The starting design is a nanobody modelled against a SUI1 domain-containing protein from Bdellovibrionota.

Target: MSDYELVYSDDPNFKKRCPKCGKYPCACPKAGDMVPSQHTLKIRLEKNSRGGKTVTVIFELPNNEAYFNDVQKKLKGLCGTGGSYKNNMIEIQGDHREKIKAHLEKLGFKVKLAGG

Starting nanobody: QVQLVESGGGSVQAGGSLRLSCAASGSTIGLYDWGWFRQAPGKEREGVAALDVLTDRTYYADSVKGRFTVSLDNAKNTVYLQMNSLKPEDTALYYCAALPLTLTGTLSESDVRYWGQGTQVTVSA

Predicted starting complex, target first:
């Protein structure tokens, strides 16, 4: 109990701080801030911990959670499978490396297949 | 800030064709889904065609399906609307629209992030 301090603030926006960046107004990158041509994305294939199914992992993403969360949702639809965005990586179930590479390149990214 | 500039409108007789272009500022085409809306005199603006930039999936209003085709050219940072077999009821001011990367088949005015100025299409009988 004594380890907790109430942070007093006269700033009326104190409670409005972004939970991710801690700032008000929020300083997290917006989806519109992305410049695909400045970045190289990497794709690798992994197997899940049970040794059964493959997962396509897109990694070394620039920091823009808003943009890549939207991209992840679209890639799930494109590939017809499950997937997620976490730890600044996109995971798509199955081996979709070539398809994903082609579509990300159309958005303007450079894309490399890793582990090859 | 994204600026959208439409061109390619004009007058054409029924049965004719036109291709509208929407030039987007900067290298922004891969950051948005794209839509075309139109507004006929005295009517509400309505969605006509949409394109999912990542998947290339396209969506059309029933009134234009089979006649209109939306496409994009990433190298030219331009979105197109090819309009074939035009009818007098296609007469309207046509707007290019940039949307968040959340397009799911329904094209809503409330989702639009940036609008173009509009280009007039007039189809005479």
């Amino acid at each position: 109990m004594s380890d907790y301090e109430l942070v007093y603030s006269d700033d009326p926006n104190f409670k409005k701080r972004c939970p991710k960046c801690g700032k008000y107004p929020c300083a997290c990158p917006k989806a519109g801030d992305m410049v695909p041509s400045q970045h190289t994305l990497k794709i690798r294939l992994e197997k899940n911990s049970r040794g059964g199914k493959t997962v396509t992992v897109i990694f070394e993403l620039p920091n823009n959670e808003a943009y890549f969360n939207d991209v992840q949702k679209k890639l799930k639809g494109l590939c017809g499978t499950g997937g997620s965005y976490k730890n600044n990586m996109i995971e798509i179930q199955g081996d979709h490396r070539e398809k994903i590479k082609a579509h990300l390149e159309k958005l303007g990214f450079k894309v490399k297949l890793a582990g090859g | 800030q994204v600026q959208l500039v439409e061109s390619g409108g004009g007058s054409v007789q029924a049965g004719g064709s036109l291709r509208l272009s929407c030039a987007a500022s900067g290298s922004t085409i891969g950051l948005y889904d794209w839509g075309w809306f139109r507004q006929a005199p005295g009517k509400e603006r309505e969605g006509v065609a949409a394109l999912d930039v990542l998947t290339d999936r396209t969506y059309y209003a029933d009134s234009v399906k089979g006649r209109f085709t939306v496409s994009l050219d990433n190298a030219k940072n331009t979105v197109y609307l090819q309009m074939n077999s035009l009818k007098p009821e296609d007469t309207a001011l046509y707007y290019c629209a940039a949307l968040p990367l959340t397009l799911t088949g329904t094209l809503s005015e409330s989702d639009v992030r940036y609008w173009g100025q509009g280009t007039q299409v007039t189809v005479s009988a």

Numbering runs sequentially along each chain, with no antibody scheme. The nanobody's CDR2 lies across the target's helical residues Lys74, Leu75, Leu78, His103, Lys106 and Leu107. CDR1 meets the target's Gly32, Met34, Pro36, Tyr67 and Lys74, while CDR3 reaches Tyr67, Asp70 and Lys74.

All structures and changes in binding here are predictions, not measurements. Each variant makes swaps in the incumbent, the best nanobody so far, which stays unless replaced.

## L54V and R113N

Leu54 in CDR2 nestles against the target's Lys74, Leu75, His103 and Leu107, while Arg113 in CDR3 has no steady contact. Are L54V and R113N together harmful or helpful?

Very harmful, by prediction. No reliable pose emerges. Valine's shorter reach might matter, but the swaps cannot be judged separately.

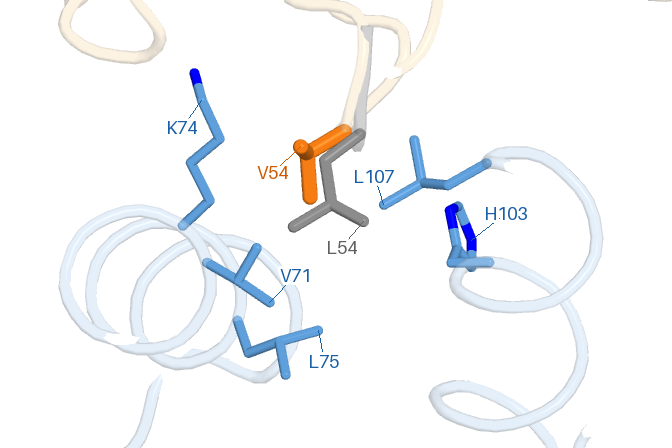
L54V is overlaid on the earlier pose near target Lys74, Leu75, His103 and Leu107, with the old side chain gray, the new orange and the target blue. The close-ups each come from a single predicted structure, whose polar contacts are dashed; the discussion ignores those that don't recur across predictions.

## G30L and R57L

Gly30 in CDR1 hydrogen-bonds through its backbone to the target's Tyr67, and Arg57 in CDR2 grazes target Gly77. Would G30L with R57L give me a better binder?

No, a worse one is predicted. Leu30 meets target Leu107 instead, and Leu57 makes no lasting contact. Binder Leu103 gains a backbone hydrogen bond to target Lys74, but binder Val53, Asn74 and Leu101 lose contacts, suggesting a shifted fit.

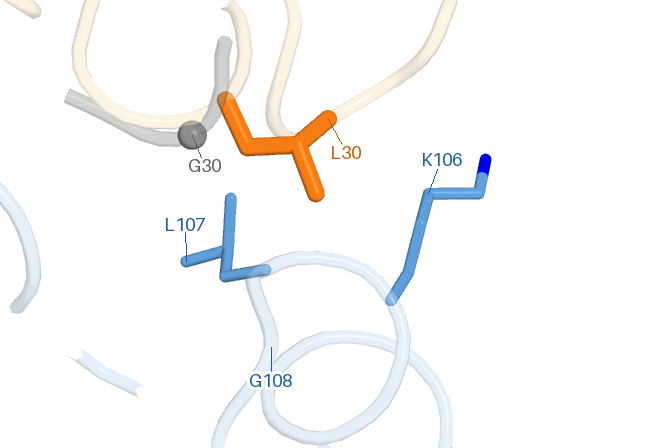
G30L is shown beside target Lys106, Leu107 and Gly108.

## L31V and D52N

Leu31 in CDR1 rests on the target's Gly32, Met34, Pro36 and Tyr67, and Asp52 in CDR2 forms a salt bridge with target Lys74. After L31V and D52N, does binding go down?

Yes, predicted binding falls sharply, with no dependable pose. Asparagine lacks the charge for that bridge, a plausible but unisolated cause.

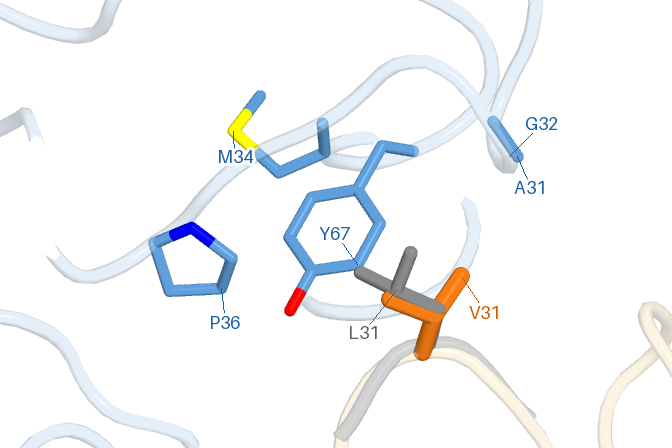
L31V is overlaid on the earlier pose near target Gly32, Met34, Pro36 and Tyr67.

## G30Y and L31K

These swaps replace Gly30, bonded to target Tyr67, and Leu31, beside target Met34 and Pro36. Does this variant bind better or worse than the incumbent?

Far worse, in the prediction, and its placement is uncertain. The ring may crowd the loop, or lysine's charge may suit the nonpolar patch poorly.

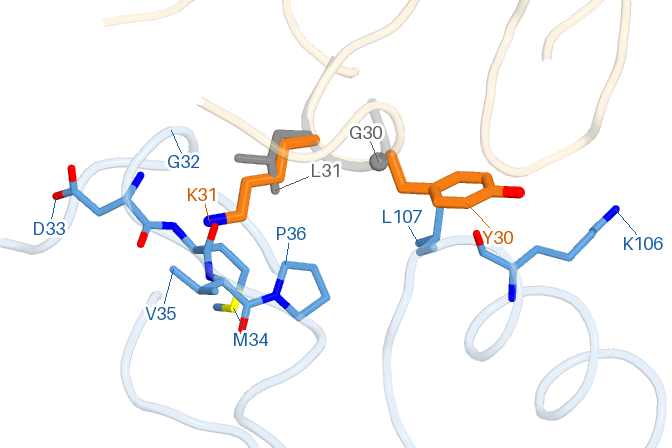
G30Y and L31K are overlaid on the earlier pose near target Met34, Pro36 and Leu107.

## L103F

The binder's Leu103, in CDR3, only brushes target Lys74. Does L103F hurt or help the complex?

It is predicted to hurt greatly, leaving no trustworthy pose. So slight a contact does not explain the loss.

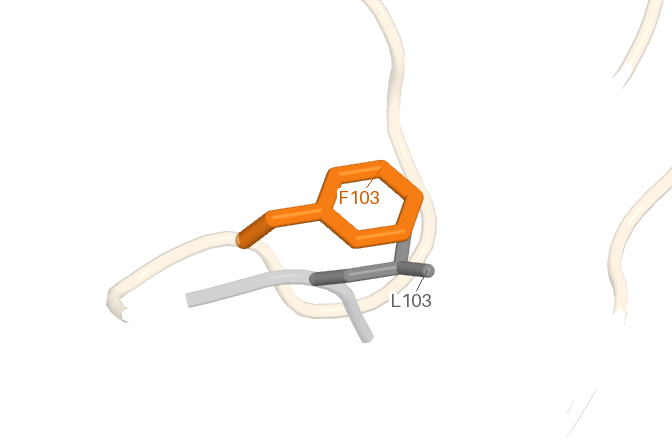
L103F is shown with no target residue close enough to draw.

## G30L and D52Y

Gly30 bonds to target Tyr67, and Asp52 pairs with target Lys74. Would ordering G30L with D52Y get me a better binder?

No, expect a much worse one. The complex has no clear arrangement. Tyrosine removes the charge and adds bulk, though Leu30 may contribute too.

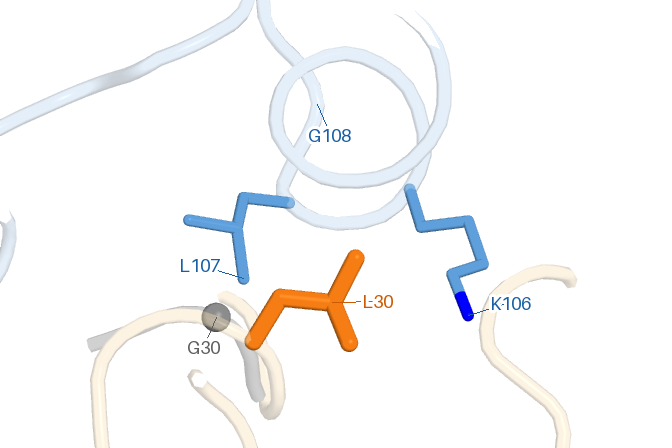
G30L is overlaid on the earlier pose near target Lys106, Leu107 and Gly108.

## Y32F

Tyr32 in CDR1 lightly touches the target's Gly32. Does binding drop after Y32F?

Yes, steeply in the model, which finds no convincing pose. Only a hydroxyl is removed; it may support the binder's loop, but the target contacts offer no explanation.

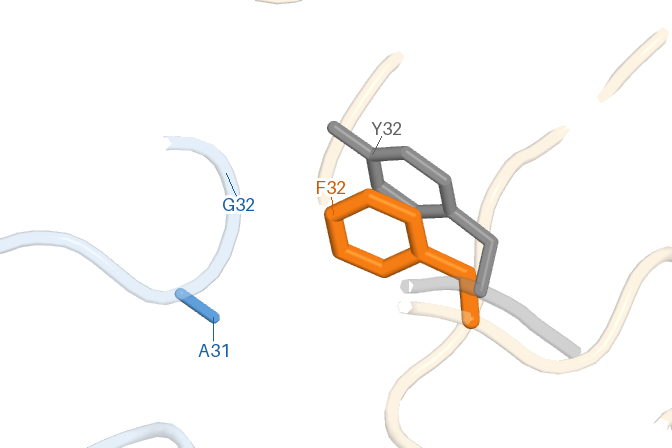
Y32F is shown beside target Ala31 and Gly32.

## D52G

Asp52 both leans on target Lys74 and pairs with its charge. I'm considering D52G alone: is it better or worse?

Far worse, as predicted binding goes, and no pose is reliable. All three replacements tried here remove the negative charge, so the salt bridge probably matters, although glycine may also loosen the loop.

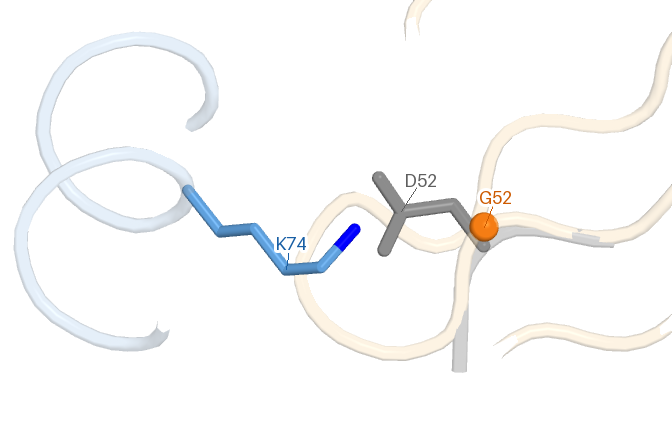
D52G is overlaid on the earlier pose near target Lys74.

## L31V and R113N

Leu31 covers target Gly32, Met34, Pro36 and Tyr67, while Arg113 has no regular partner. Is combining L31V and R113N harmful or helpful?

Very helpful, by prediction, and this becomes the incumbent. Val31 keeps those contacts except Tyr67, and Asn113 remains unengaged. Binder Asp56 now also leans on target Lys106, while binder Val53, Asn74 and Leu101 lose their respective contacts with target Leu107, Lys106 and Asp70. The contacts do not explain the gain, and neither swap earns sole credit. Both appeared in losing pairs, so context evidently matters.

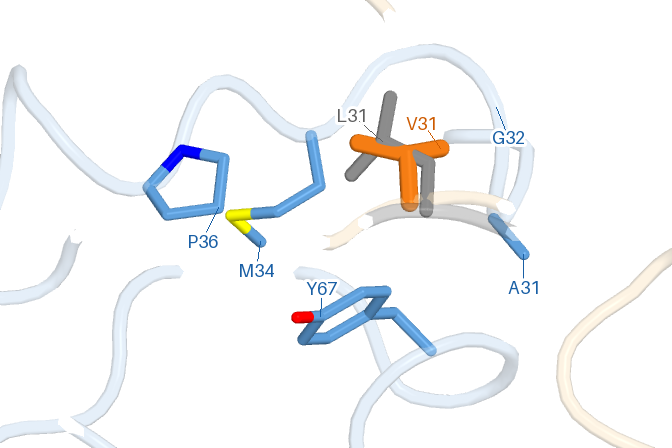
L31V is shown beside target Gly32, Met34, Pro36 and Tyr67.

## Y32Q

The binder's Tyr32 still just skims target Gly32. Would Y32Q give me a better binder?

No, a far worse one is predicted, without a settled pose. Glutamine offers polarity and phenylalanine a ring, yet both lose, suggesting that the loop needs tyrosine's combination.

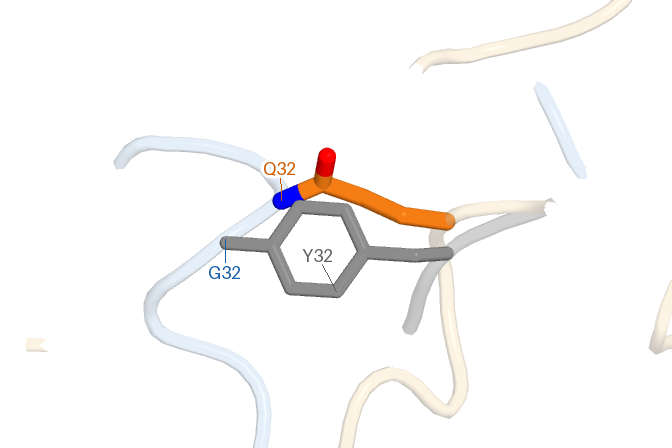
Y32Q is overlaid on the earlier pose near target Gly32.

## T55Y and L101R

Thr55 in CDR2 touches target Leu78, and Leu101 in CDR3 lies against target Tyr67. Do T55Y and L101R lower binding?

Yes, predicted binding drops heavily, and the docking is uncertain. Tyrosine may be too large, or arginine may be repelled by target Lys74.

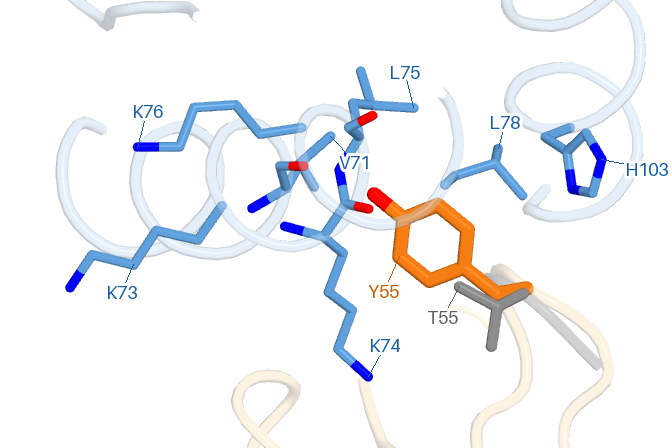
T55Y is overlaid on the earlier pose near target Lys74, Leu75 and Leu78.

## S27F

Ser27 in CDR1 grazes the target's loop residues Met34 and Val35. Is S27F better or worse than the incumbent?

Much worse, the prediction says. Phe27 finds no steady contact, so the nearby nonpolar residues apparently offer it no seat. The size of the loss is unexplained.

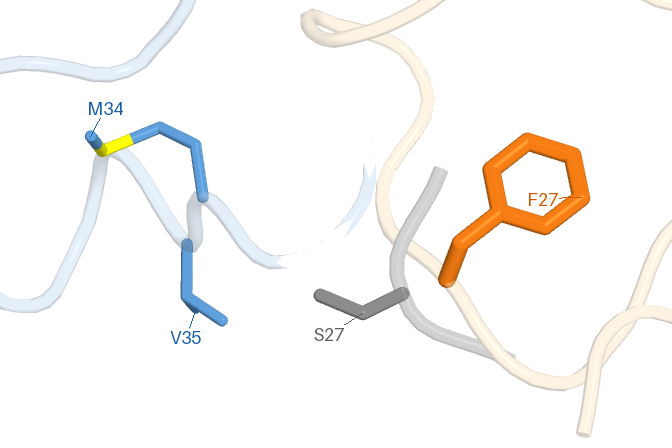
S27F is shown beside target Met34 and Val35.

## L54V

Leu54 now touches target Lys74, Leu75 and Leu107, and its backbone hydrogen-bonds to target His103. Is L54V alone harmful or helpful?

Helpful, by prediction, and it joins L31V and R113N in the incumbent. Val54 keeps all these contacts. Binder Val53 regains target Leu107, binder Thr55 reaches target Lys74, and framework Asn74 again bonds to target Lys106's backbone. The shorter side chain may let CDR2 settle closer. This variant differs from the first only by L31V, so Val31 appears important in this combination.

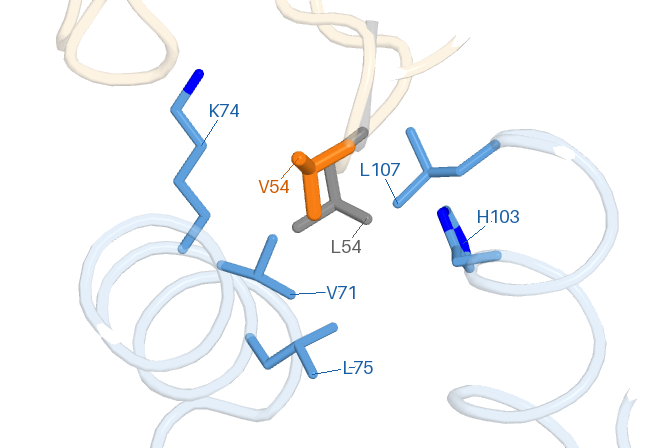
L54V is shown beside target Lys74, Leu75, His103 and Leu107.

## Y32F and D56S

Tyr32 brushes target Gly32, and Asp56 in CDR2 forms a salt bridge with target Lys106. Would Y32F with D56S make a better binder?

No, the predicted binder is far worse. Phe32 has no steady contact, and Ser56 keeps only a hydrogen bond to Lys106. Binder Ser27 newly bonds to target Gly32's backbone, and binder Thr28 meets target Val35 and Pro36. Losing the bridge may hurt, but Y32F already fared badly alone.

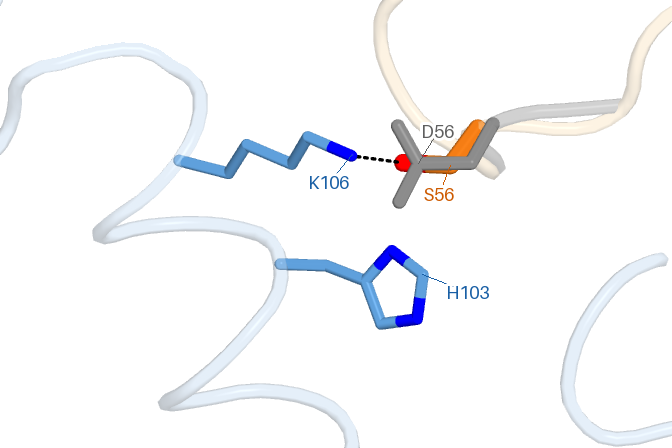
D56S is shown beside target His103 and Lys106.

## L101I

Leu101 rests against the ring of target Tyr67. Does binding go down with L101I?

Yes, greatly in the prediction, with no credible pose. Isoleucine is similarly nonpolar but branches nearer the backbone, so shape probably matters here.

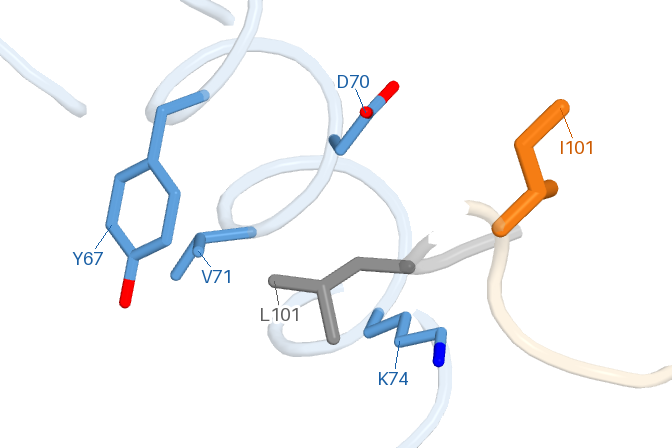
L101I is overlaid on the earlier pose near target Tyr67, Asp70, Val71 and Lys74.

## G30W and D56Y

Gly30 holds its backbone bond to target Tyr67, and Asp56 its bridge to target Lys106. Should I expect better or worse binding from G30W with D56Y?

Far worse is expected, and no pose is dependable. Crowding or the lost charge could be responsible. Every variant enlarging Gly30 loses, though each carries a second swap.

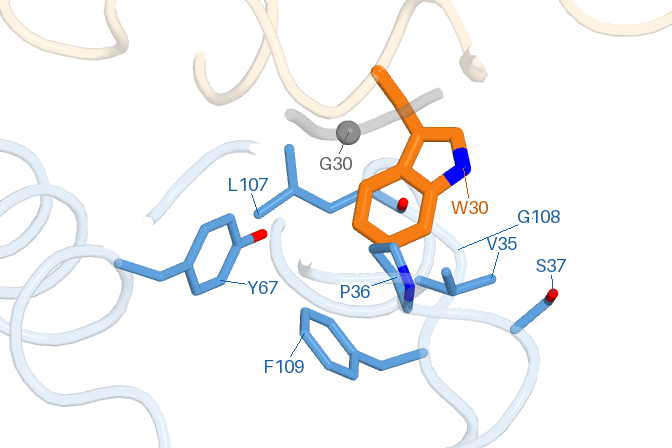
G30W is overlaid on the earlier pose near target Pro36, Tyr67 and Leu107.

## I29A and V53F

Ile29 in CDR1 skims target Pro36 and Leu107, and Val53 in CDR2 presses on that same leucine. Do I29A and V53F harm or help?

They are predicted to do great harm, and the pose is unresolved. Alanine may undersupport CDR1, or phenylalanine may overfill the space beside Leu107.

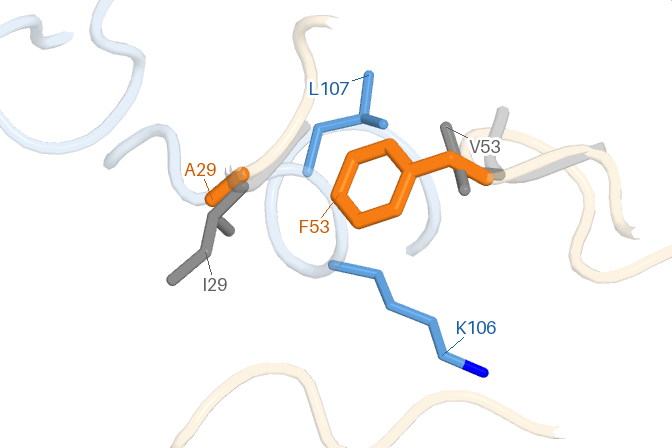
I29A and V53F are overlaid on the earlier pose near target Lys106 and Leu107.

## What does this target want?

The best design carries L31V, L54V and R113N. Its modelled interface is confident, and its predicted binding is far better than the starting design's.

Final nanobody: QVQLVESGGGSVQAGGSLRLSCAASGSTIGVYDWGWFRQAPGKEREGVAALDVVTDRTYYADSVKGRFTVSLDNAKNTVYLQMNSLKPEDTALYYCAALPLTLTGTLSESDVNYWGQGTQVTVSA

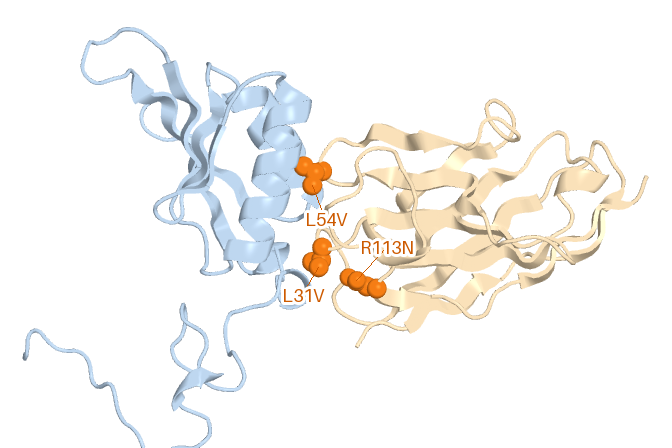
The final complex shows the target in pale blue, the binder in pale orange and the changed side chains as orange spheres.

The predictions favor negative charges facing the target's lysines: binder Asp33 and Asp52 at Lys74, and Asp56 at Lys106. Asp52 has the clearest support, while Asp33 is untested.

They also favor compact side chains on the nonpolar patches: binder Val31 against target Gly32 and Met34, Val53 and Val54 around target Leu107 and Leu75, and Thr55 against target Leu78. Binder Leu101 suits target Tyr67 better than isoleucine does. Hydrogen bonds from the backbones of binder Gly30 and Val54, and from binder Asn74, complete the fit.

The predictions argue against removing these charges, introducing bulky rings, or replacing binder Tyr32 despite its slight contact. A swap that loses in one combination can still be worth trying in another.